Side-chain changes in an antibody against a carbonic anhydrase

The target was carbonic anhydrase from Roseiconus lacunae.

Target sequence: MSSVTDYTSDATNVSNNPYLGDLKETLLAADRPIQWLVIADDDPAMLRALQVALQGETAATLKKSWDLPIERDNHLRTSIEWSLRNSSIKNVLLVGHSEAIGAACQSVLAKSPSEGPRLNLQQDAHPNASPLLDRINRNNARQQAAMRSYAEQFGLFAKIPTVKQRAASGDLTLYGLYYRAESGVFLAYDVIENRYRPLMES

Starting antibody Fv: VH: QVQLQESGPGLVAPSQSLSITCTVSGFSLTDYEVNWVRQPPGKGLEWLGMIFSDGNTYYNSALKSRLSISKDNSKSQVFLKMNSLHTDDTARYYCARESVEDMDYWGQGTTLTVSS VL: DIVLTQSPASLSASVGETVTITCRASGNSNGWIAWYQQKQGKSPQLLVYSTSYLADGVPSRFSGSGSGTQYSLKINSLQPEDFGSYYCQHDFVKSATFGGGTKLEIK

Co-folded model of the target and the binder:
């Protein structure tokens, strides 16, 4: 694997970088300074909900597939770096997705297939109940793995050189949201507590 | 090939100052941050501080008042300076490149002995 | 401000055994734990980053795991070249902290 630092020769070429075309168009055409960079899966329902939530804010969106983890996605990292250098962006929002199964999530599933709560039904030799329990337990394992993968990828995202540098100086704030596609609900990712919290405060 | 190499004075008296140079090759200091880490004889690793590609520096809070990190991008050199040396500062001093995959390349280290 | 406590401080094992080294953080570390190997007289080498990802060239007998405040490095089927010291590390943005180390010796 080549070093993550060789962005300058290939990465600004629009034909070689699937993220840069739309991003450059958005940033260069904006009538007001773009203040938010949103990194999210290309899910139209989620993106519409984000647009409503960001009403009144100036944002540019990078649509990321989680097929490559952040440390292996040179085009994504280069596009983030370019955006932060060529704009007034002060806020980055990394949006996780409950149905995003990538290489990183598959690794977590292989090593820790079930860490969350498991449904334990009474075991009175009812063979027809076992397939339901198995399906429920597999779904719980998948959801927990996706949330763990998102948290790990958030940390790797924070280590992207320009992101880390500007976050350290206080010039950039990092936010996390996690979208549950099955319910259409966002959870706030609390970096300090490594917890997911409802956006509706009680 | 990514390489880092430390050079320093070897032996220094207490209360004096230390200056160690890290010379890098195979990458640019405008693209990567560099960390300083020390290891006293027979003991563990202690992070001292770092310098970002833009020149901003951050330090171990316990040592901050005595440390200064700087660099010269054109010479591919990073400098560690430490004032008011104690015998407890006797250690092997390393520089290490940071990437998204943490400290992926380390120098060989240079030994500093602080002796009265 | 995170303090990392490694255990055990030293460990004796035979070639072919499986060993586990642990790293406890004083606060939630969010999975941002790396592991380094240091052989006698050599510089540290990165083994694992972000809890469970192997660095390039690291044999698959190494694996990392953990969450919250508890992390571990597991070495299956020890080889002679695996003896040495191991350090966990946490970093976030503008600070880094190493654990106290674990010395793995041949029995």
């Amino acid at each position: 694997m080549s070093s993550v630092t060789d962005y300058t020769s290939d990465a600004t070429n629009v034909s070689n970088n699937p993220y840069l075309g739309d991003l450059k168009e958005t940033l260069l055409a904006a009538d007001r300074p773009i203040q938010w960079l949103v990194i999210a899966d290309d899910d139209p329902a989620m993106l519409r909900a984000l647009q409503v939530a960001l009403q009144g804010e100036t944002a540019a969106t990078l649509k990321k597939s989680w097929d490559l983890p952040i440390e292996r996605d040179n085009h994504l990292r280069t596009s983030i770096e370019w955006s932060l250098r060529n704009s007034s962006i002060k806020n980055v929002l990394l949006v996780g997705h409950s149905e995003a199964i990538g290489a990183a999530c598959q690794s977590v599933l292989a090593k820790s297939p079930s860490e969350g709560p498991r449904l334990n039904l009474q075991q009175d030799a009812h063979p027809n109940a076992s397939p339901l329990l198995d399906r429920i337990n597999r779904n719980n394992a998948r959801q927990q793995a996706a949330m763990r993968s998102y948290a790990e990828q958030f940390g790797l995202f924070a280590k992207i050189p320009t992101v880390k540098q500007r976050a350290a100086s206080g010039d950039l704030t990092l936010y996390g949201l996690y979208y549950r596609a099955e319910s259409g609900v966002f959870l706030a990712y609390d970096v300090i507590e490594n917890r997911y919290r409802p956006l509706m405060e009680s | 090939q990514v390489q880092l190499q430390e050079s320093g004075p070897g032996l220094v008296a207490p209360s004096q100052s230390l200056s160690i140079t890290c010379t890098v090759s195979g990458f640019s200091l405008t693209d990567y941050e560099v960390n300083w880490v020390r290891q006293p004889p027979g003991k563990g690793l202690e992070w001292l501080g770092m310098i970002f590609s833009d020149g901003n520096t951050y330090y171990n809070s316990a040592l901050k008042s005595r440390l200064s990190i700087s660099k010269d991008n054109s010479k591919s050199q990073v400098f560690l300076k430490m004032n008011s040396l104690h015998t407890d500062d006797t250690a092997r001093y390393y520089c290490a490149r940071e990437s998204v995959e943490d400290m992926d390349y380390w120098g060989q280290g240079t030994t500093l002995t602080v002796s009265s | 401000d995170i303090v990392l406590t490694q255990s055990p401080a030293s460990l004796s094992a035979s070639v072919g055994e499986t060993v586990t080294i642990t790293c406890r953080a004083s606060g939630n570390s969010n999975g941002w734990i790396a592991w380094y190997q240091q052989k006698q007289g050599k510089s540290p080498q990165l083994l694992v980053y972000s809890t469970s990802y192997l660095a390039d060239g690291v044999p698959s007998r190494f694996s990392g795991s953990g969450s919250g405040t508890q992390y571990s490095l597991k070495i299956n089927s020890l080889q002679p070249e695996d003896f040495g010291s191991y350090y966990c590390q946490h970093d976030f943005v503008k600070s880094a902290t190493f654990g106290g180390g674990t010395k793995l010796e041949i029995k």

Residues marked HC (heavy chain) or LC (light chain) are the binder's, unmarked ones are the target's, and numbering is sequential along each chain. All structures and effects on binding were predicted by computer, not measured in a laboratory.

The first mutant was HC V100→R/HC D102→F. In CDR-H3, the valine lay against target E71, L156 and K159, and the aspartate formed a salt bridge with K159. The pair left a far weaker predicted binder, with no reliable placement on the target. A positive charge near K159 and the loss of its acidic partner could both have contributed.

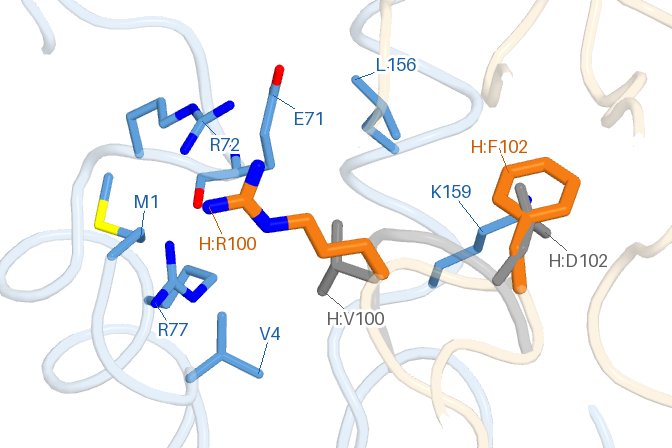
HC V100→R/HC D102→F on the parent's pose near E71, L156 and K159, with old side chains gray, new ones orange and target residues blue. The close-ups each come from a single predicted structure, whose polar contacts are dashed; only those that persist from model to model count as bonds in the text.

In HC E33→Y/LC S52→G/LC Y53→E/LC F92→Y, the glutamate had paired with K164, and the tyrosine had touched A104 and hydrogen-bonded to E152 and Q153. The serine and phenylalanine made only glancing contacts. This mutant was predicted to bind far less strongly, and its position was uncertain. Placing an acid beside E152 was one plausible cause among the four changes.

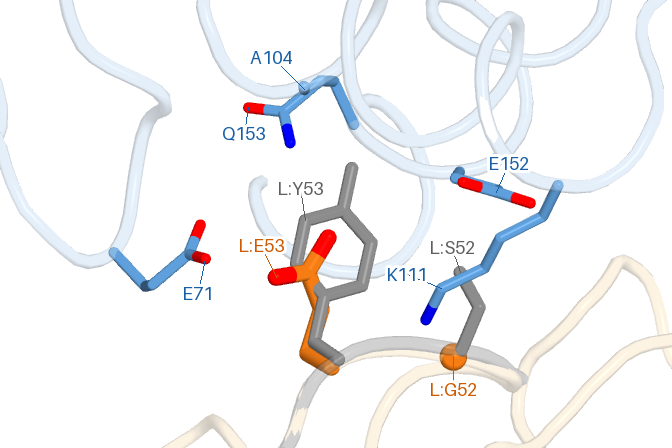
LC Y53→E/LC S52→G on the parent's pose near K111, E152 and Q153.

HC Y58→E replaced a CDR-H2 tyrosine that rested on A168 and hydrogen-bonded to its backbone. The model estimated that binding fell sharply, and gave no dependable complex. Glutamate may have been repelled by the backbone carbonyl that had accepted the tyrosine's hydrogen bond.

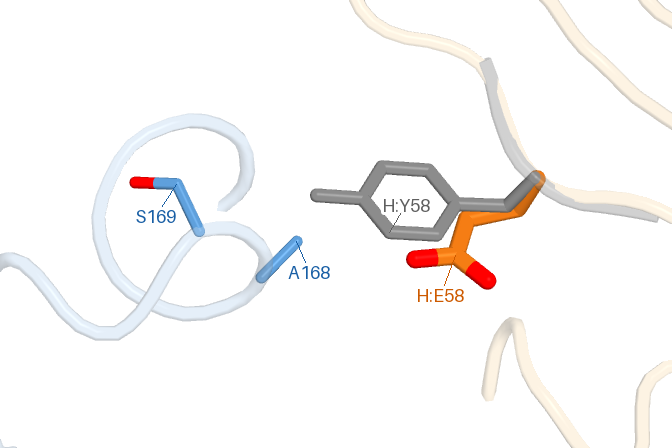
HC Y58→E on the parent's pose near A168 and S169.

HC Y58→A shortened the same side chain to a methyl group. The mutant was predicted to bind about as tightly as the parent. Alanine made no lasting contact, while LC W32 gained a hydrogen bond to the backbone of A151. The tyrosine thus seemed dispensable, suggesting that glutamate's penalty came from its charge.

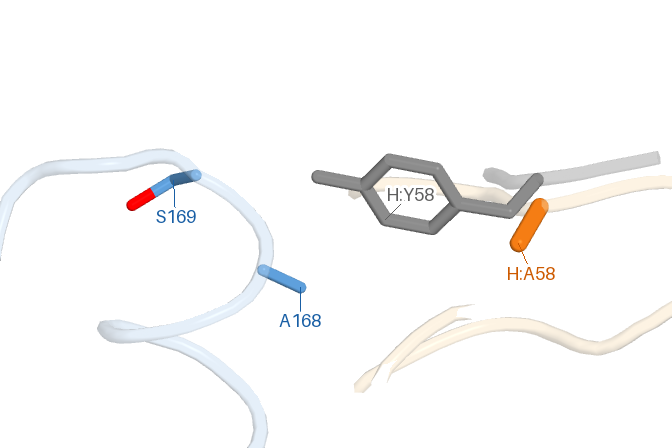
HC Y58→A near A168 and S169.

HC D102→V removed the aspartate's salt bridge to K159. It left a much weaker predicted binder that could not be placed reliably. Valine cannot offset a lysine's charge, and its branched shape may also have suited the loop poorly.

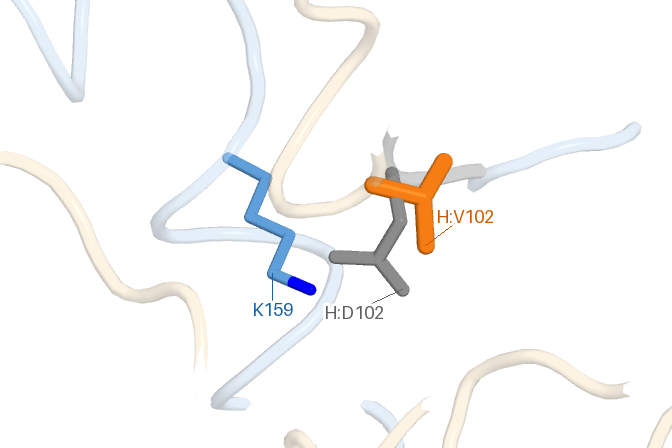
HC D102→V on the parent's pose near K159.

LC G31→F added a ring to CDR-L1, where glycine had no regular contact. The mutant was predicted to bind more strongly, and it became the parent. Phenylalanine settled against helix residues A151 and E152 and loop residue N194, apparently covering surface that glycine could not reach.

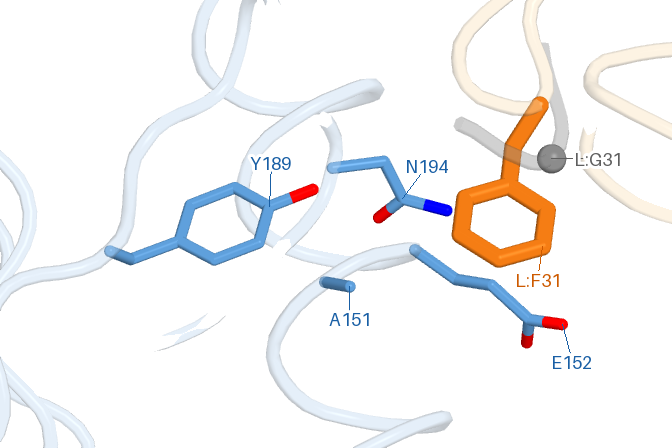
LC G31→F near A151, E152 and N194.

HC V100→I/HC E101→R altered a valine touching L156 and K159 and a glutamate with no steady partner in this parent. The model estimated that the pair improved binding, and both were kept. Isoleucine reached E71 as well, and arginine hydrogen-bonded to the E71 backbone. Fuller packing and a positive charge near this acidic residue may each have helped.

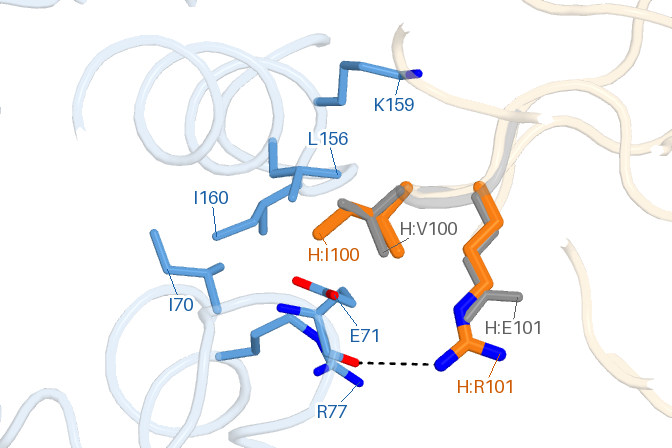
HC V100→I/HC E101→R near E71, L156 and K159.

Next came HC S53→G/HC S99→T/HC D102→K/LC Y53→Q. The serines had respectively hydrogen-bonded to Q165 and grazed K159, the aspartate had paired with K159, and the tyrosine had contacted E71, E152, Q153 and L156. Predicted binding was looser than the parent's. Glycine held Q165 through its backbone, but threonine lost contact, glutamine kept only a hydrogen bond to E152, and lysine sat beside K159. Repulsion and reduced packing were likely causes.

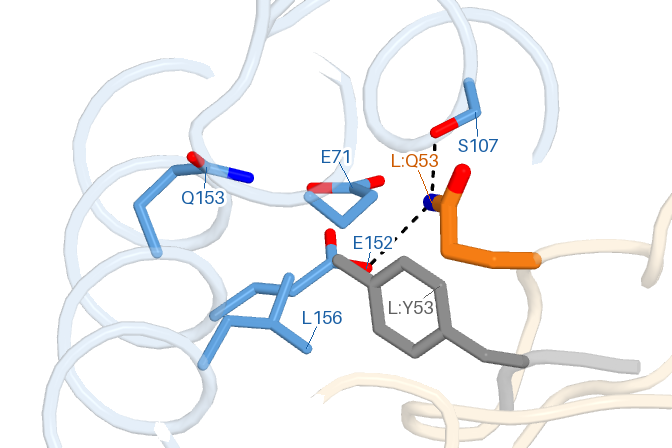
LC Y53→Q near E71, E152, Q153 and L156.

HC R101→N/LC W32→T replaced the arginine bonded to the E71 backbone and a tryptophan lying on K159 and V191. This left a weaker predicted binder. Asparagine scarcely reached E71, threonine touched G155 and K159 but not V191, and neighboring LC F31 lost A151 and E152. The smaller residues apparently could not span the same surface.

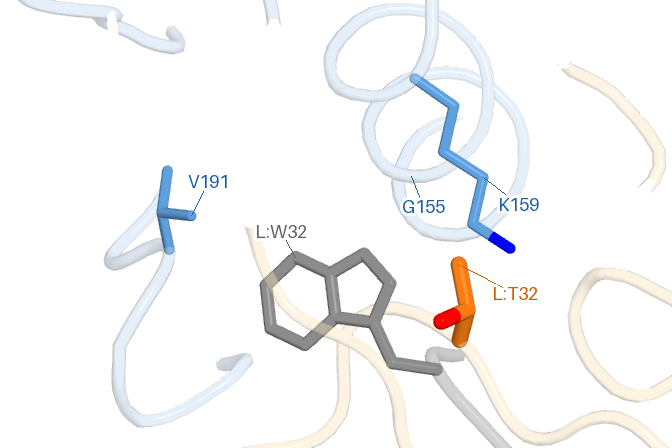
LC W32→T near G155, K159 and V191.

In HC D54→E/LC S50→M, the aspartate had contacted Q165, and the serine had touched L156 and hydrogen-bonded to K159. The mutant was expected to bind about as strongly as the parent, which was retained. Glutamate preserved the backbone hydrogen bond to Q165, and methionine spread across E152, G155 and L156. The added packing perhaps balanced the lost bond to K159.

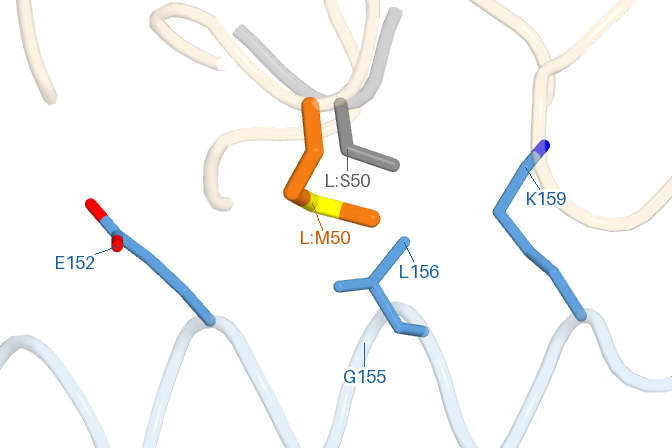
LC S50→M near E152, G155, L156 and K159.

HC S53→G, now alone, removed the hydroxyl that bonded to Q165. The model estimated that it strengthened binding, and it was carried forward. Glycine bonded to Q165 through its backbone, and LC D56 regained a salt bridge with R72. A more flexible CDR-H2 may have fitted the helix better. The earlier setback involving this change therefore probably arose from its companions.

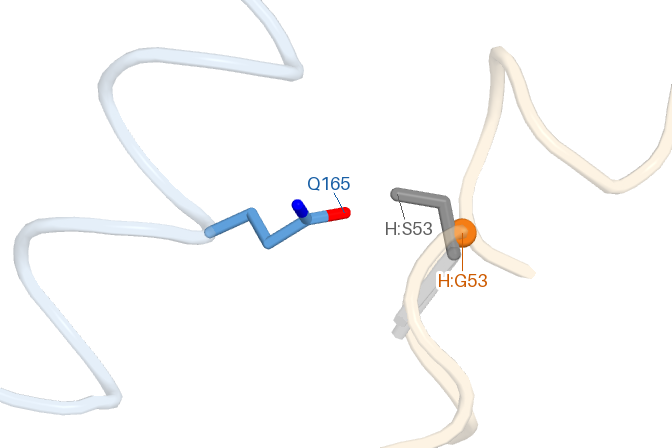
HC S53→G beside Q165.

HC Y58→S/HC D102→R/LC Y49→N/LC S50→G altered, in order, contacts with A168, with K159, with E71 and L156, and with L156 again. Predicted binding was far looser than the parent's, with no trustworthy arrangement of the complex. Arginine facing K159 and thinner cover over L156 were both plausible liabilities.

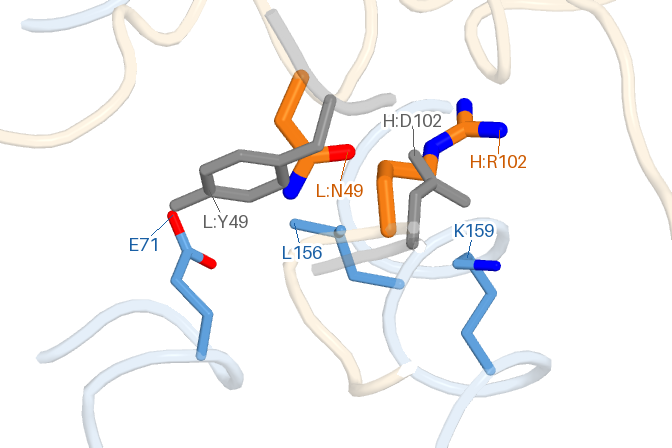
LC Y49→N/HC D102→R near E71, L156 and K159.

In HC D31→E/HC D102→P/LC S52→R/LC Y53→F, the aspartates had respectively brushed P161 and paired with K159. The serine had a backbone hydrogen bond to K111, and the tyrosine contacted E152, Q153 and L156. The changes left an about equally good predicted binder and were not kept. Glutamate still brushed P161 and proline made no steady contact. Phenylalanine touched E152, while arginine formed a salt bridge with it, though close to R148. That bridge and a new backbone bond from LC D91 to K159 may have compensated, so HC D102 was not indispensable in every setting.

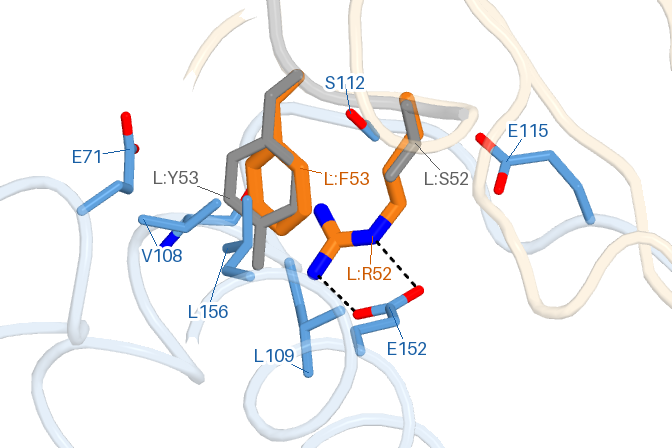
LC Y53→F/LC S52→R near E71, E152 and L156.

HC E33→Q/LC I33→L/LC Y53→R/LC K94→R replaced a glutamate paired with K164, an isoleucine without steady contact, the tyrosine at E152, Q153 and L156, and a lysine bonded to the A168 backbone. The mutant was predicted to bind more strongly, and it became the parent. LC R53 lay on L156 and formed salt bridges with both E71 and E152, while LC R94 kept the bond to A168. Glutamine touched P161, leucine remained out of contact, and HC E98 gained a bridge to K159. Matching the two target glutamates was a likely benefit, though no change was tested alone.

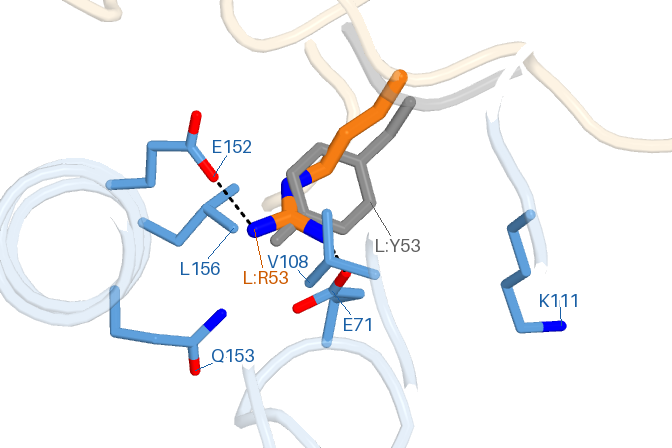
LC Y53→R near E71, E152 and L156.

HC Y58→W/LC L54→N replaced the tyrosine on A168 and a leucine with no regular contact. The model estimated that binding was essentially unchanged, and the parent stayed. Tryptophan only skimmed A168 and asparagine found no partner, again suggesting that the tyrosine's contacts mattered little.

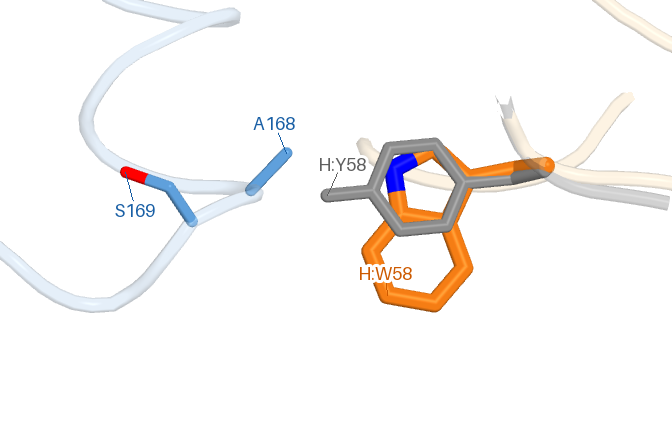
HC Y58→W near A168 and S169.

The best design carried HC E33→Q/HC S53→G/HC V100→I/HC E101→R and LC G31→F/LC I33→L/LC Y53→R/LC K94→R. It had a confidently modelled interface and was predicted to bind far better than the starting antibody.

Final sequence: VH: QVQLQESGPGLVAPSQSLSITCTVSGFSLTDYQVNWVRQPPGKGLEWLGMIFGDGNTYYNSALKSRLSISKDNSKSQVFLKMNSLHTDDTARYYCARESIRDMDYWGQGTTLTVSS VL: DIVLTQSPASLSASVGETVTITCRASGNSNFWLAWYQQKQGKSPQLLVYSTSRLADGVPSRFSGSGSGTQYSLKINSLQPEDFGSYYCQHDFVRSATFGGGTKLEIK

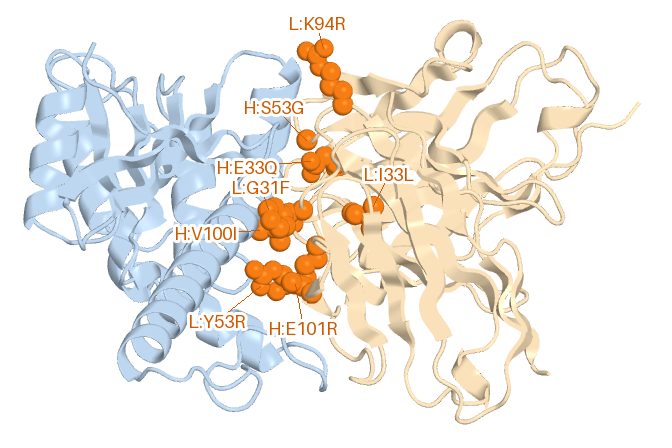
The final complex, with the target pale blue, the binder pale orange and side chains that differ from the start as orange spheres.

Overall, the predictions favored a binder that matched the charges along the target's helical face. K159 and K164 were met by acids at HC E98, HC D102 and LC D91, whereas E71 and E152 suited arginine at LC 53, with HC R101 also reaching E71. Large nonpolar side chains were favored at LC F31, LC W32 and HC I100, together covering A151, G155, L156 and V191. Near Q165, glycine did better than serine at HC 53. The predictions argued against an acid at HC 58 and valine at HC 102. Less certainly, since these changes came in groups, they also disfavored a positive charge at HC 102, an acid at LC 53 and smaller residues at LC 32 and LC 49.